Scientist: The target is the YjbR protein from Thermomonosporaceae.

Target sequence: MSDEKAALARTRIAYLESLGDELRNRGFAVRLTIPQGGPPSLHVVNPHASALAENILAESATGADGTWWFWWSWAERIAPADDLGEAADRVTRVLAATGEYSS

Starting minibinder: SGEEIVEEFARELEKALNDFKEEVERGGVTPKLVEKYKRKFPQLMKKYARKLKEAVKDERAAEEYMREAGDYLEKYIDKLNEVAKEAARRQ

In silico complex, binder last:
Amino acid sequence: MSDEKAALARTRIAYLESLGDELRNRGFAVRLTIPQGGPPSLHVVNPHASALAENILAESATGADGTWWFWWSWAERIAPADDLGEAADRVTRVLAATGEYSS
Amino acid sequence: SGEEIVEEFARELEKALNDFKEEVERGGVTPKLVEKYKRKFPQLMKKYARKLKEAVKDERAAEEYMREAGDYLEKYIDKLNEVAKEAARRQ
């Protein structure tokens, strides 16, 4: 196991935890998961509409010190990992159930 | 082709949105109805993302088609949210 692989693992988890904190602040249920045979992912659930749930990945093509992105599980970019606001906005757009009709 | 796959995806999103509109007209909007239809959009995206990966060998081209499909996904989610909001206002 190289130091680069260890740094990648630490950095991936740190980015996923940062996004998880932001989404939790927005009212989502989040947990970090390690699926069998795959990298860590952030599992995000709308607790008011539990069928609305997705897994988010963090990856870099340029190493641990390079540029990181959040990705949907279907291989679409979400946002640069250092822009937590944009990432959380796009995740919220997909997973939020509108509450406008409840008032 | 990649283009045809994205166009088919967009048509499936449009069909799902129209089905949602018809259900709203028939019985109004509820949180469960919104959840039912919002979950369909990522399911369709996953299906068509797989098709794109299989059909488009050039990684850069596949990523561009994926981004285009993602733009449709967001556009139709926004349309669904607006329909739900307007229906709720009238109730």

Colleague: Every structure and binding effect we discuss is computed rather than measured.

Scientist: The first edit is G70H, in the binder's third helix, where Gly70 only grazes the target's Glu76. Would it be a gain or a loss for predicted binding?

Colleague: A large predicted loss. The model cannot place this design confidently on the target. Glycine has no side chain, so perhaps there is little room for a ring here. The starting design remains the parent, meaning the best so far, on which each new design is built.

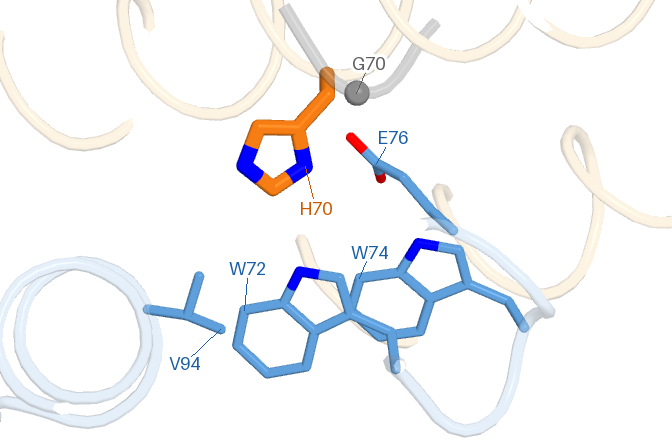
G70H is shown near target Trp72, Trp74, Glu76 and Val94, with the old side chain gray, the new one orange and target residues blue. In every panel, a dashed line is a polar contact in that particular model; the description keeps to bonds found in a majority of the models.

Scientist: Next, K53V comes with G70Y. Binder Lys53, in the second helix, brushes target Trp74 and Ala75, and Gly70 lies by target Glu76. Is the pair beneficial, detrimental or neutral?

Colleague: Detrimental, by prediction. Tyr70 hydrogen-bonds to target Trp72 and rests against it, Trp74 and Glu76. But Val53 makes no lasting contact, and binder Glu63 loses its salt bridge to target Arg77. Fitting the ring in may shift the helix, though either edit could be responsible.

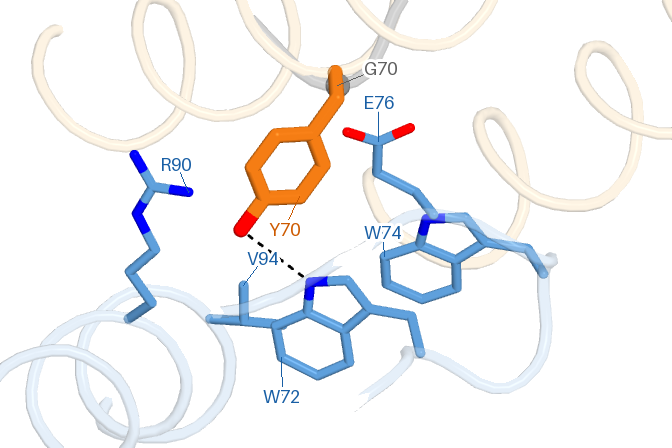
G70Y is shown with target Trp72, Trp74, Glu76, Arg90 and Val94.

Scientist: Take E35R with R39K, in the second helix. Glu35 sits against target Ala49 and Ala51 and hydrogen-bonds to the backbone of Ser50 and Ala51. Binder Arg39 also leans on that Ala51. Is this an improvement or a regression over the parent?

Colleague: A severe predicted regression, with no reliable bound arrangement. Arginine's side chain cannot accept hydrogen bonds as glutamate's does, which may matter at this target loop, but the edits are not separated.

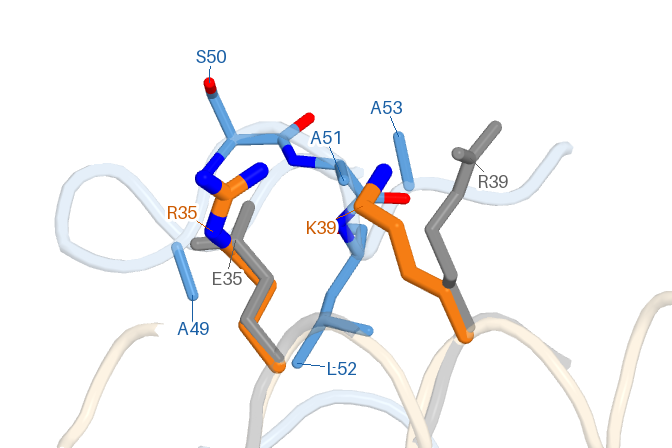
E35R and R39K are overlaid on the parent's pose beside target Ala49, Ser50, Ala51 and Leu52.

Scientist: Are T30L, E35V and M66W predicted to make it bind better? Thr30, in a binder loop, skims target Tyr101, Glu35 holds the target loop around Ser50, and Met66, in the third helix, lies against target Glu76.

Colleague: No, it is predicted to bind much worse. Leu30 finds no steady partner. Val35 meets target Ala49 and Leu52 without the backbone hydrogen bonds, while Trp66 bonds to the backbone of target Trp74. Binder Arg39 and Glu63 also let go of target Ala51 and Arg77. The lost polar contacts may outweigh the new one.

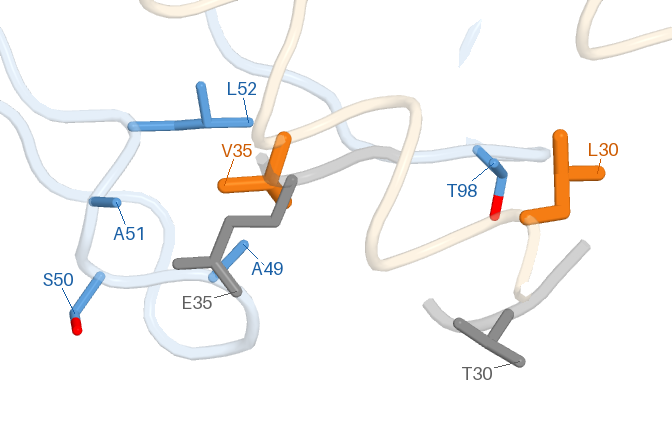
E35V and T30L are shown with target Ala49, Ser50, Ala51, Leu52 and Thr98.

Scientist: Met45, in the binder's second helix, rests on target Trp74. Is the M45W design predicted to be the better binder?

Colleague: No, it is predicted to be far worse, and its placement is too uncertain to read contacts from. A flexible methionine can mould itself to the target's ring, whereas a rigid tryptophan is probably too bulky here.

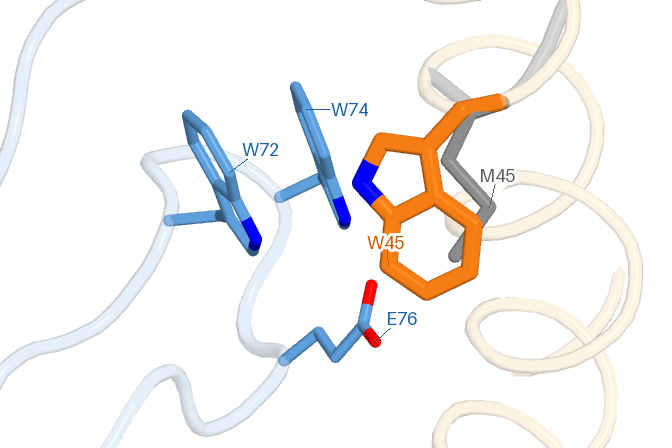
M45W is overlaid on the parent's pose near target Trp72, Trp74 and Glu76.

Scientist: What is the expected outcome of R39Y alone, replacing the arginine that leans on target Ala51?

Colleague: Likely comparable to the parent, so it is not kept. Tyr39 lies against the same alanine, which suggests that this contact does not need a positive charge.

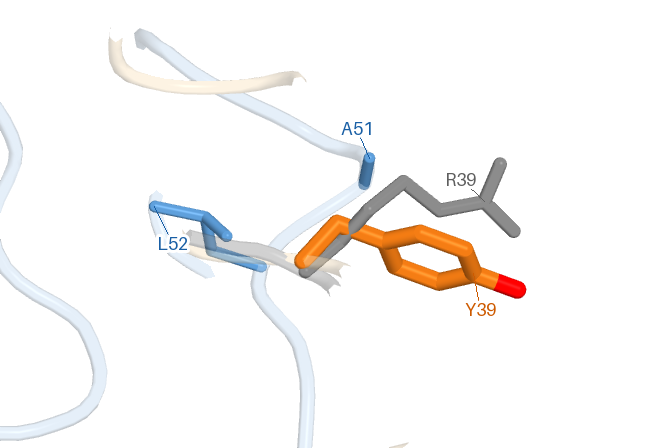
R39Y is shown with target Ala51 and Leu52.

Scientist: Now V29L, E63K and M66E. Val29, in the binder loop, touches target Tyr101. In the third helix, Glu63 pairs with target Arg77 and Met66 meets target Glu76. A gain or a loss?

Colleague: A heavy computed loss. Leu29 and Lys63 hold nothing steadily, and Glu66 only grazes target Trp74 and Ala75, although binder Asn81 gains hydrogen bonds to target Tyr101 and the Arg93 backbone. Lys63 and Glu66 would each face a like charge on the target, so repulsion is plausible.

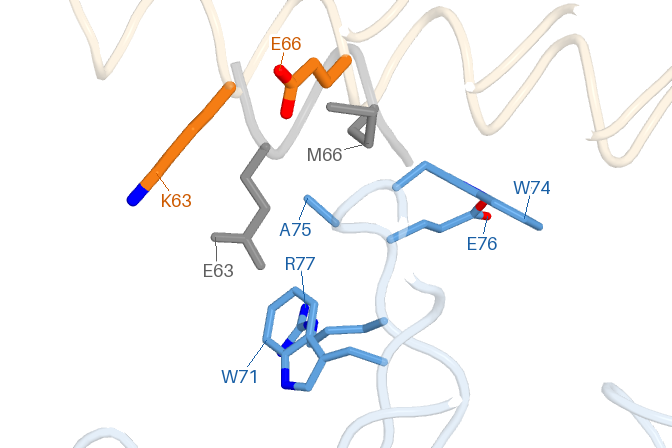
M66E and E63K are shown with target Trp71, Trp74, Ala75, Glu76 and Arg77.

Scientist: Consider K46I, K53R and G70K. Lys46, in the second helix, forms a salt bridge with target Glu54 and lies along Trp74. Binder Lys53 and Gly70 lightly touch the target stretch from Trp74 to Glu76. Beneficial, detrimental or neutral?

Colleague: Strongly detrimental in the prediction, which settles on no trustworthy complex. Removing the salt bridge and crowding position 70 are both possible causes.

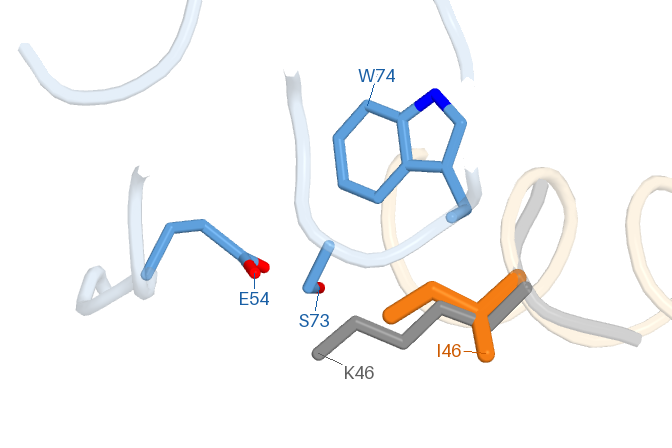
K46I is overlaid on the parent's pose beside target Glu54, Ser73 and Trp74.

Scientist: Another design combines E35L, A49V and E63F. Glu35 bonds to the target loop's backbone, the binder's Ala49 brushes target Trp74 from the second helix, and Glu63 pairs with target Arg77. An improvement or a regression?

Colleague: A large modelled regression, again without a dependable placement. Leucine and phenylalanine cannot reproduce the glutamates' polar bonds, and valine might crowd the tryptophan. No single edit can be blamed.

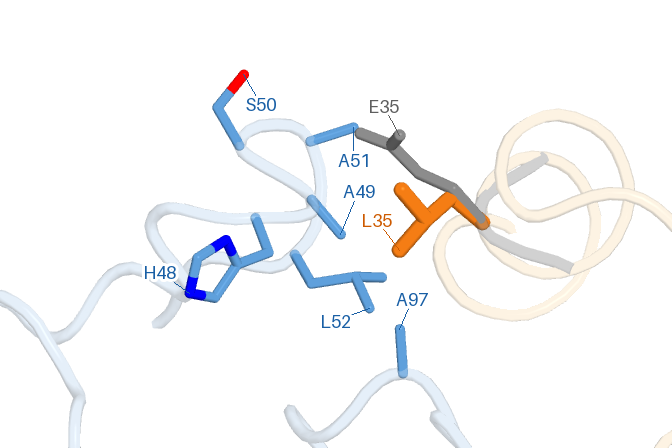
E35L is overlaid on the parent's pose near target His48 through Leu52 and Ala97.

Scientist: E63I comes by itself, replacing the partner of target Arg77. Is it predicted to make the design bind better?

Colleague: No, predicted binding is worse. Ile63 has no consistent contact with the target, so the salt bridge seems to be given up for nothing in return.

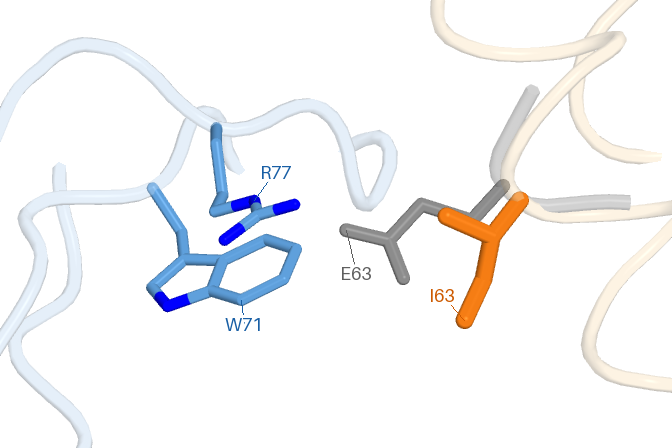
E63I is shown with target Trp71 and Arg77.

Scientist: E63L replaces that same partner of Arg77, and comes with A88T. Ala88, late in the third helix, sits against target Tyr101. Is this design predicted to be the better binder?

Colleague: No, predicted comparable, and the parent stays. Leu63 just reaches target Ala75, and Thr88 has no stable contact. So the salt bridge is apparently not indispensable. Leucine suits a helix better than isoleucine, or A88T may compensate, but the contacts don't explain the difference.

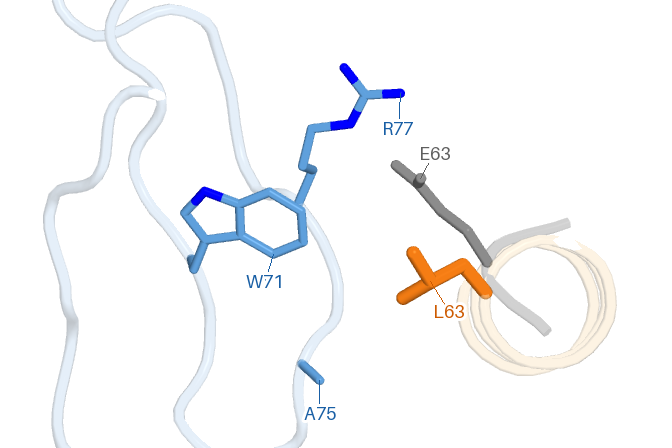
E63L is shown with target Trp71, Ala75 and Arg77.

Scientist: What should I expect from T30M with M66K? Binder Thr30 skims target Tyr101, and Met66 lies against target Glu76.

Colleague: Binding is expected to be badly impaired, and no convincing complex emerges. Lysine might seem a match for that glutamate, but position 66 may need nonpolar packing instead. T30M could also contribute.

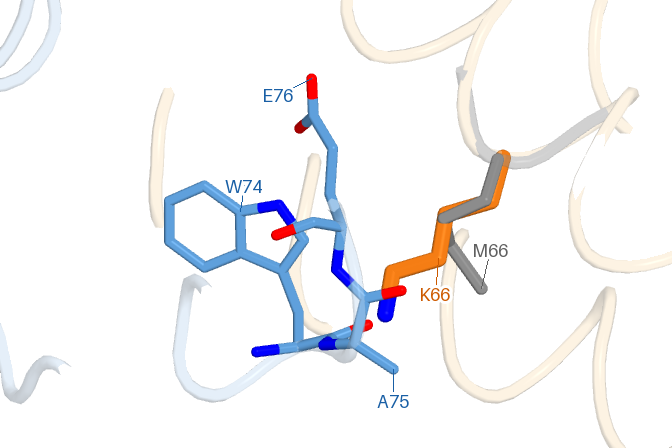
M66K is overlaid on the parent's pose near target Trp74, Ala75 and Glu76.

Scientist: Would M66I alone, changing that methionine beside target Glu76, be a gain or a loss?

Colleague: A predicted gain, and this design becomes the parent. Ile66 fits against both Ala75 and Glu76 on the target strand, and binder Glu63 gains contact with target Trp71. A compact, less flexible hydrophobic side chain probably seats this part of the helix more snugly.

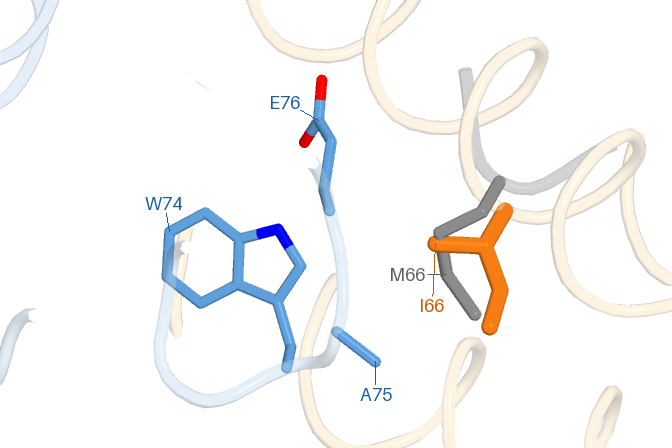
M66I is shown with target Trp74, Ala75 and Glu76.

Scientist: On that parent come K38A and K53M, both in the second helix. Lys38 contacts target Leu52 and Ala96 and hydrogen-bonds to the backbone of Arg93 and Ala96. Binder Lys53 grazes target Ala75. Beneficial, detrimental or neutral?

Colleague: Beneficial, as computed, and both edits carry forward. Ala38 keeps the contact with target Leu52, and Met53 settles against target Ala75. The lysine's hydrogen bonds are gone, and binder Ile77 loses touch with target Arg93. Better nonpolar packing may outweigh those losses, but neither edit can take the credit alone.

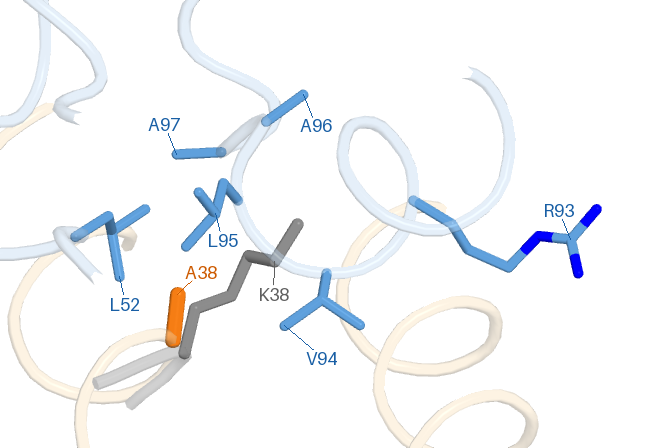
K38A is shown with target Leu52 and Arg93 through Ala97.

Scientist: Binder Glu74, in the third helix, forms salt bridges with target Arg90 and Arg93 and rests against the latter. Is E74K an improvement or a regression?

Colleague: A steep predicted regression, so Glu74 stays. Lys74 makes only glancing contact with target Val94, and binder Pro42 comes away from target Trp74. Reversing the charge most likely turns attraction to the arginines into repulsion.

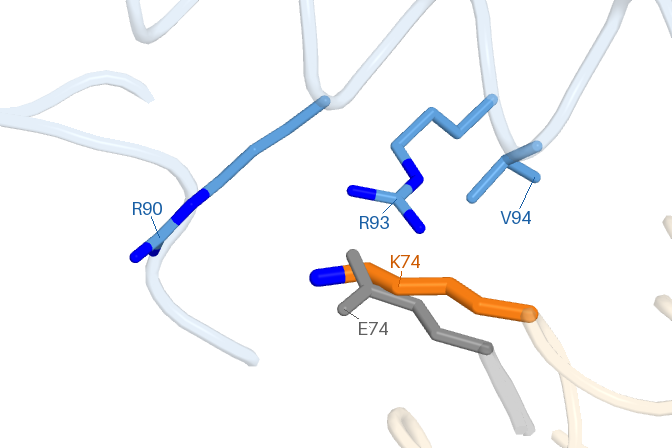
E74K is shown with target Arg90, Arg93 and Val94.

Scientist: Are R39H, P42I and D78Y expected to make it bind better? In the second helix, Arg39 leans on target Ala51 and Pro42 on target Trp74. In the third, Asp78 only brushes target Arg93 in this parent.

Colleague: Yes, predicted binding goes up, and all three are kept. His39 stays on target Ala51, while Ile42 reaches target Glu54, Trp74 and Val94. Tyr78 has no persistent contact, and binder Glu74 stops resting against target Arg93 but keeps the salt bridge. Isoleucine may fill the space better and spare the helix a proline, though its effect is not isolated.

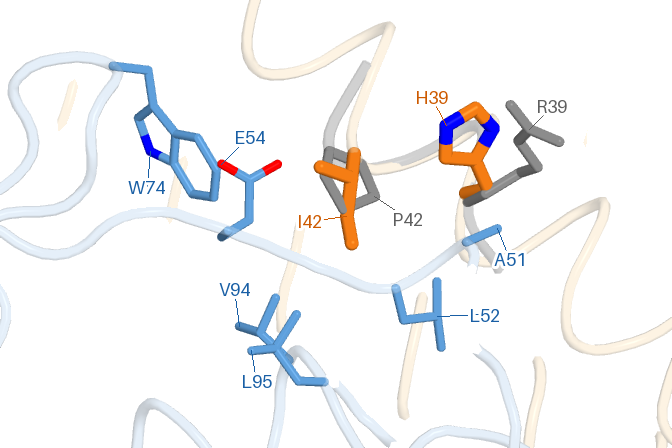
P42I and R39H are shown with target Ala51, Leu52, Glu54, Trp74 and Val94.

Scientist: Which design is best overall?

Colleague: That one, carrying K38A, R39H, P42I, K53M, M66I and D78Y. It is predicted to bind far better than the start, and its interface is modelled with confidence.

Final sequence: SGEEIVEEFARELEKALNDFKEEVERGGVTPKLVEKYAHKFIQLMKKYARKLMEAVKDERAAEEYIREAGDYLEKYIYKLNEVAKEAARRQ

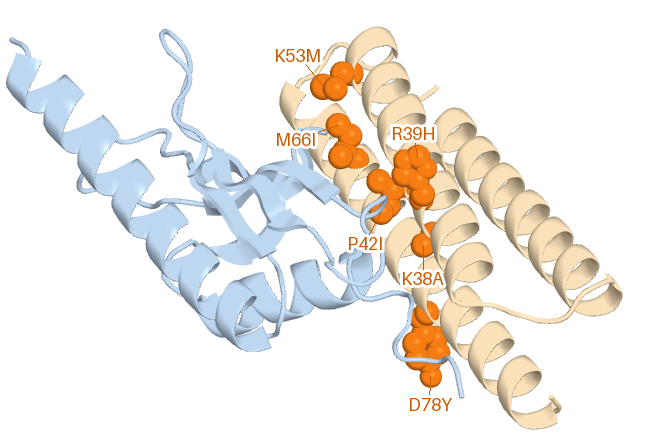
The whole final complex is shown with the target pale blue, the binder pale orange and side chains that differ from the start as orange spheres.

Scientist: So what does this target want from a binder?

Colleague: The predictions favor nonpolar side chains of modest size around the target's Trp74 and Val94, supplied by binder Ile42, Met45, Ala49, Leu73 and Ile77. They also favor isoleucine at binder position 66, against target Ala75 and Glu76.

Around that core, the best design keeps matched polar partners. Binder Glu74 with target Arg90 and Arg93 has the clearest support. Binder Glu35 holds the target loop's backbone and Lys46 pairs with target Glu54, though both are only changed alongside other edits. Binder Glu63 facing target Arg77 looks useful but replaceable. Binder position 39 tolerates ring side chains, and alanine serves at 38, at least alongside Met53.

On the binder, the predictions argue against tryptophan at 45, a bulky replacement for Gly70 and a positive charge at 74. With less certainty, they also discourage replacing Glu35 or putting a charged or very large side chain at 66.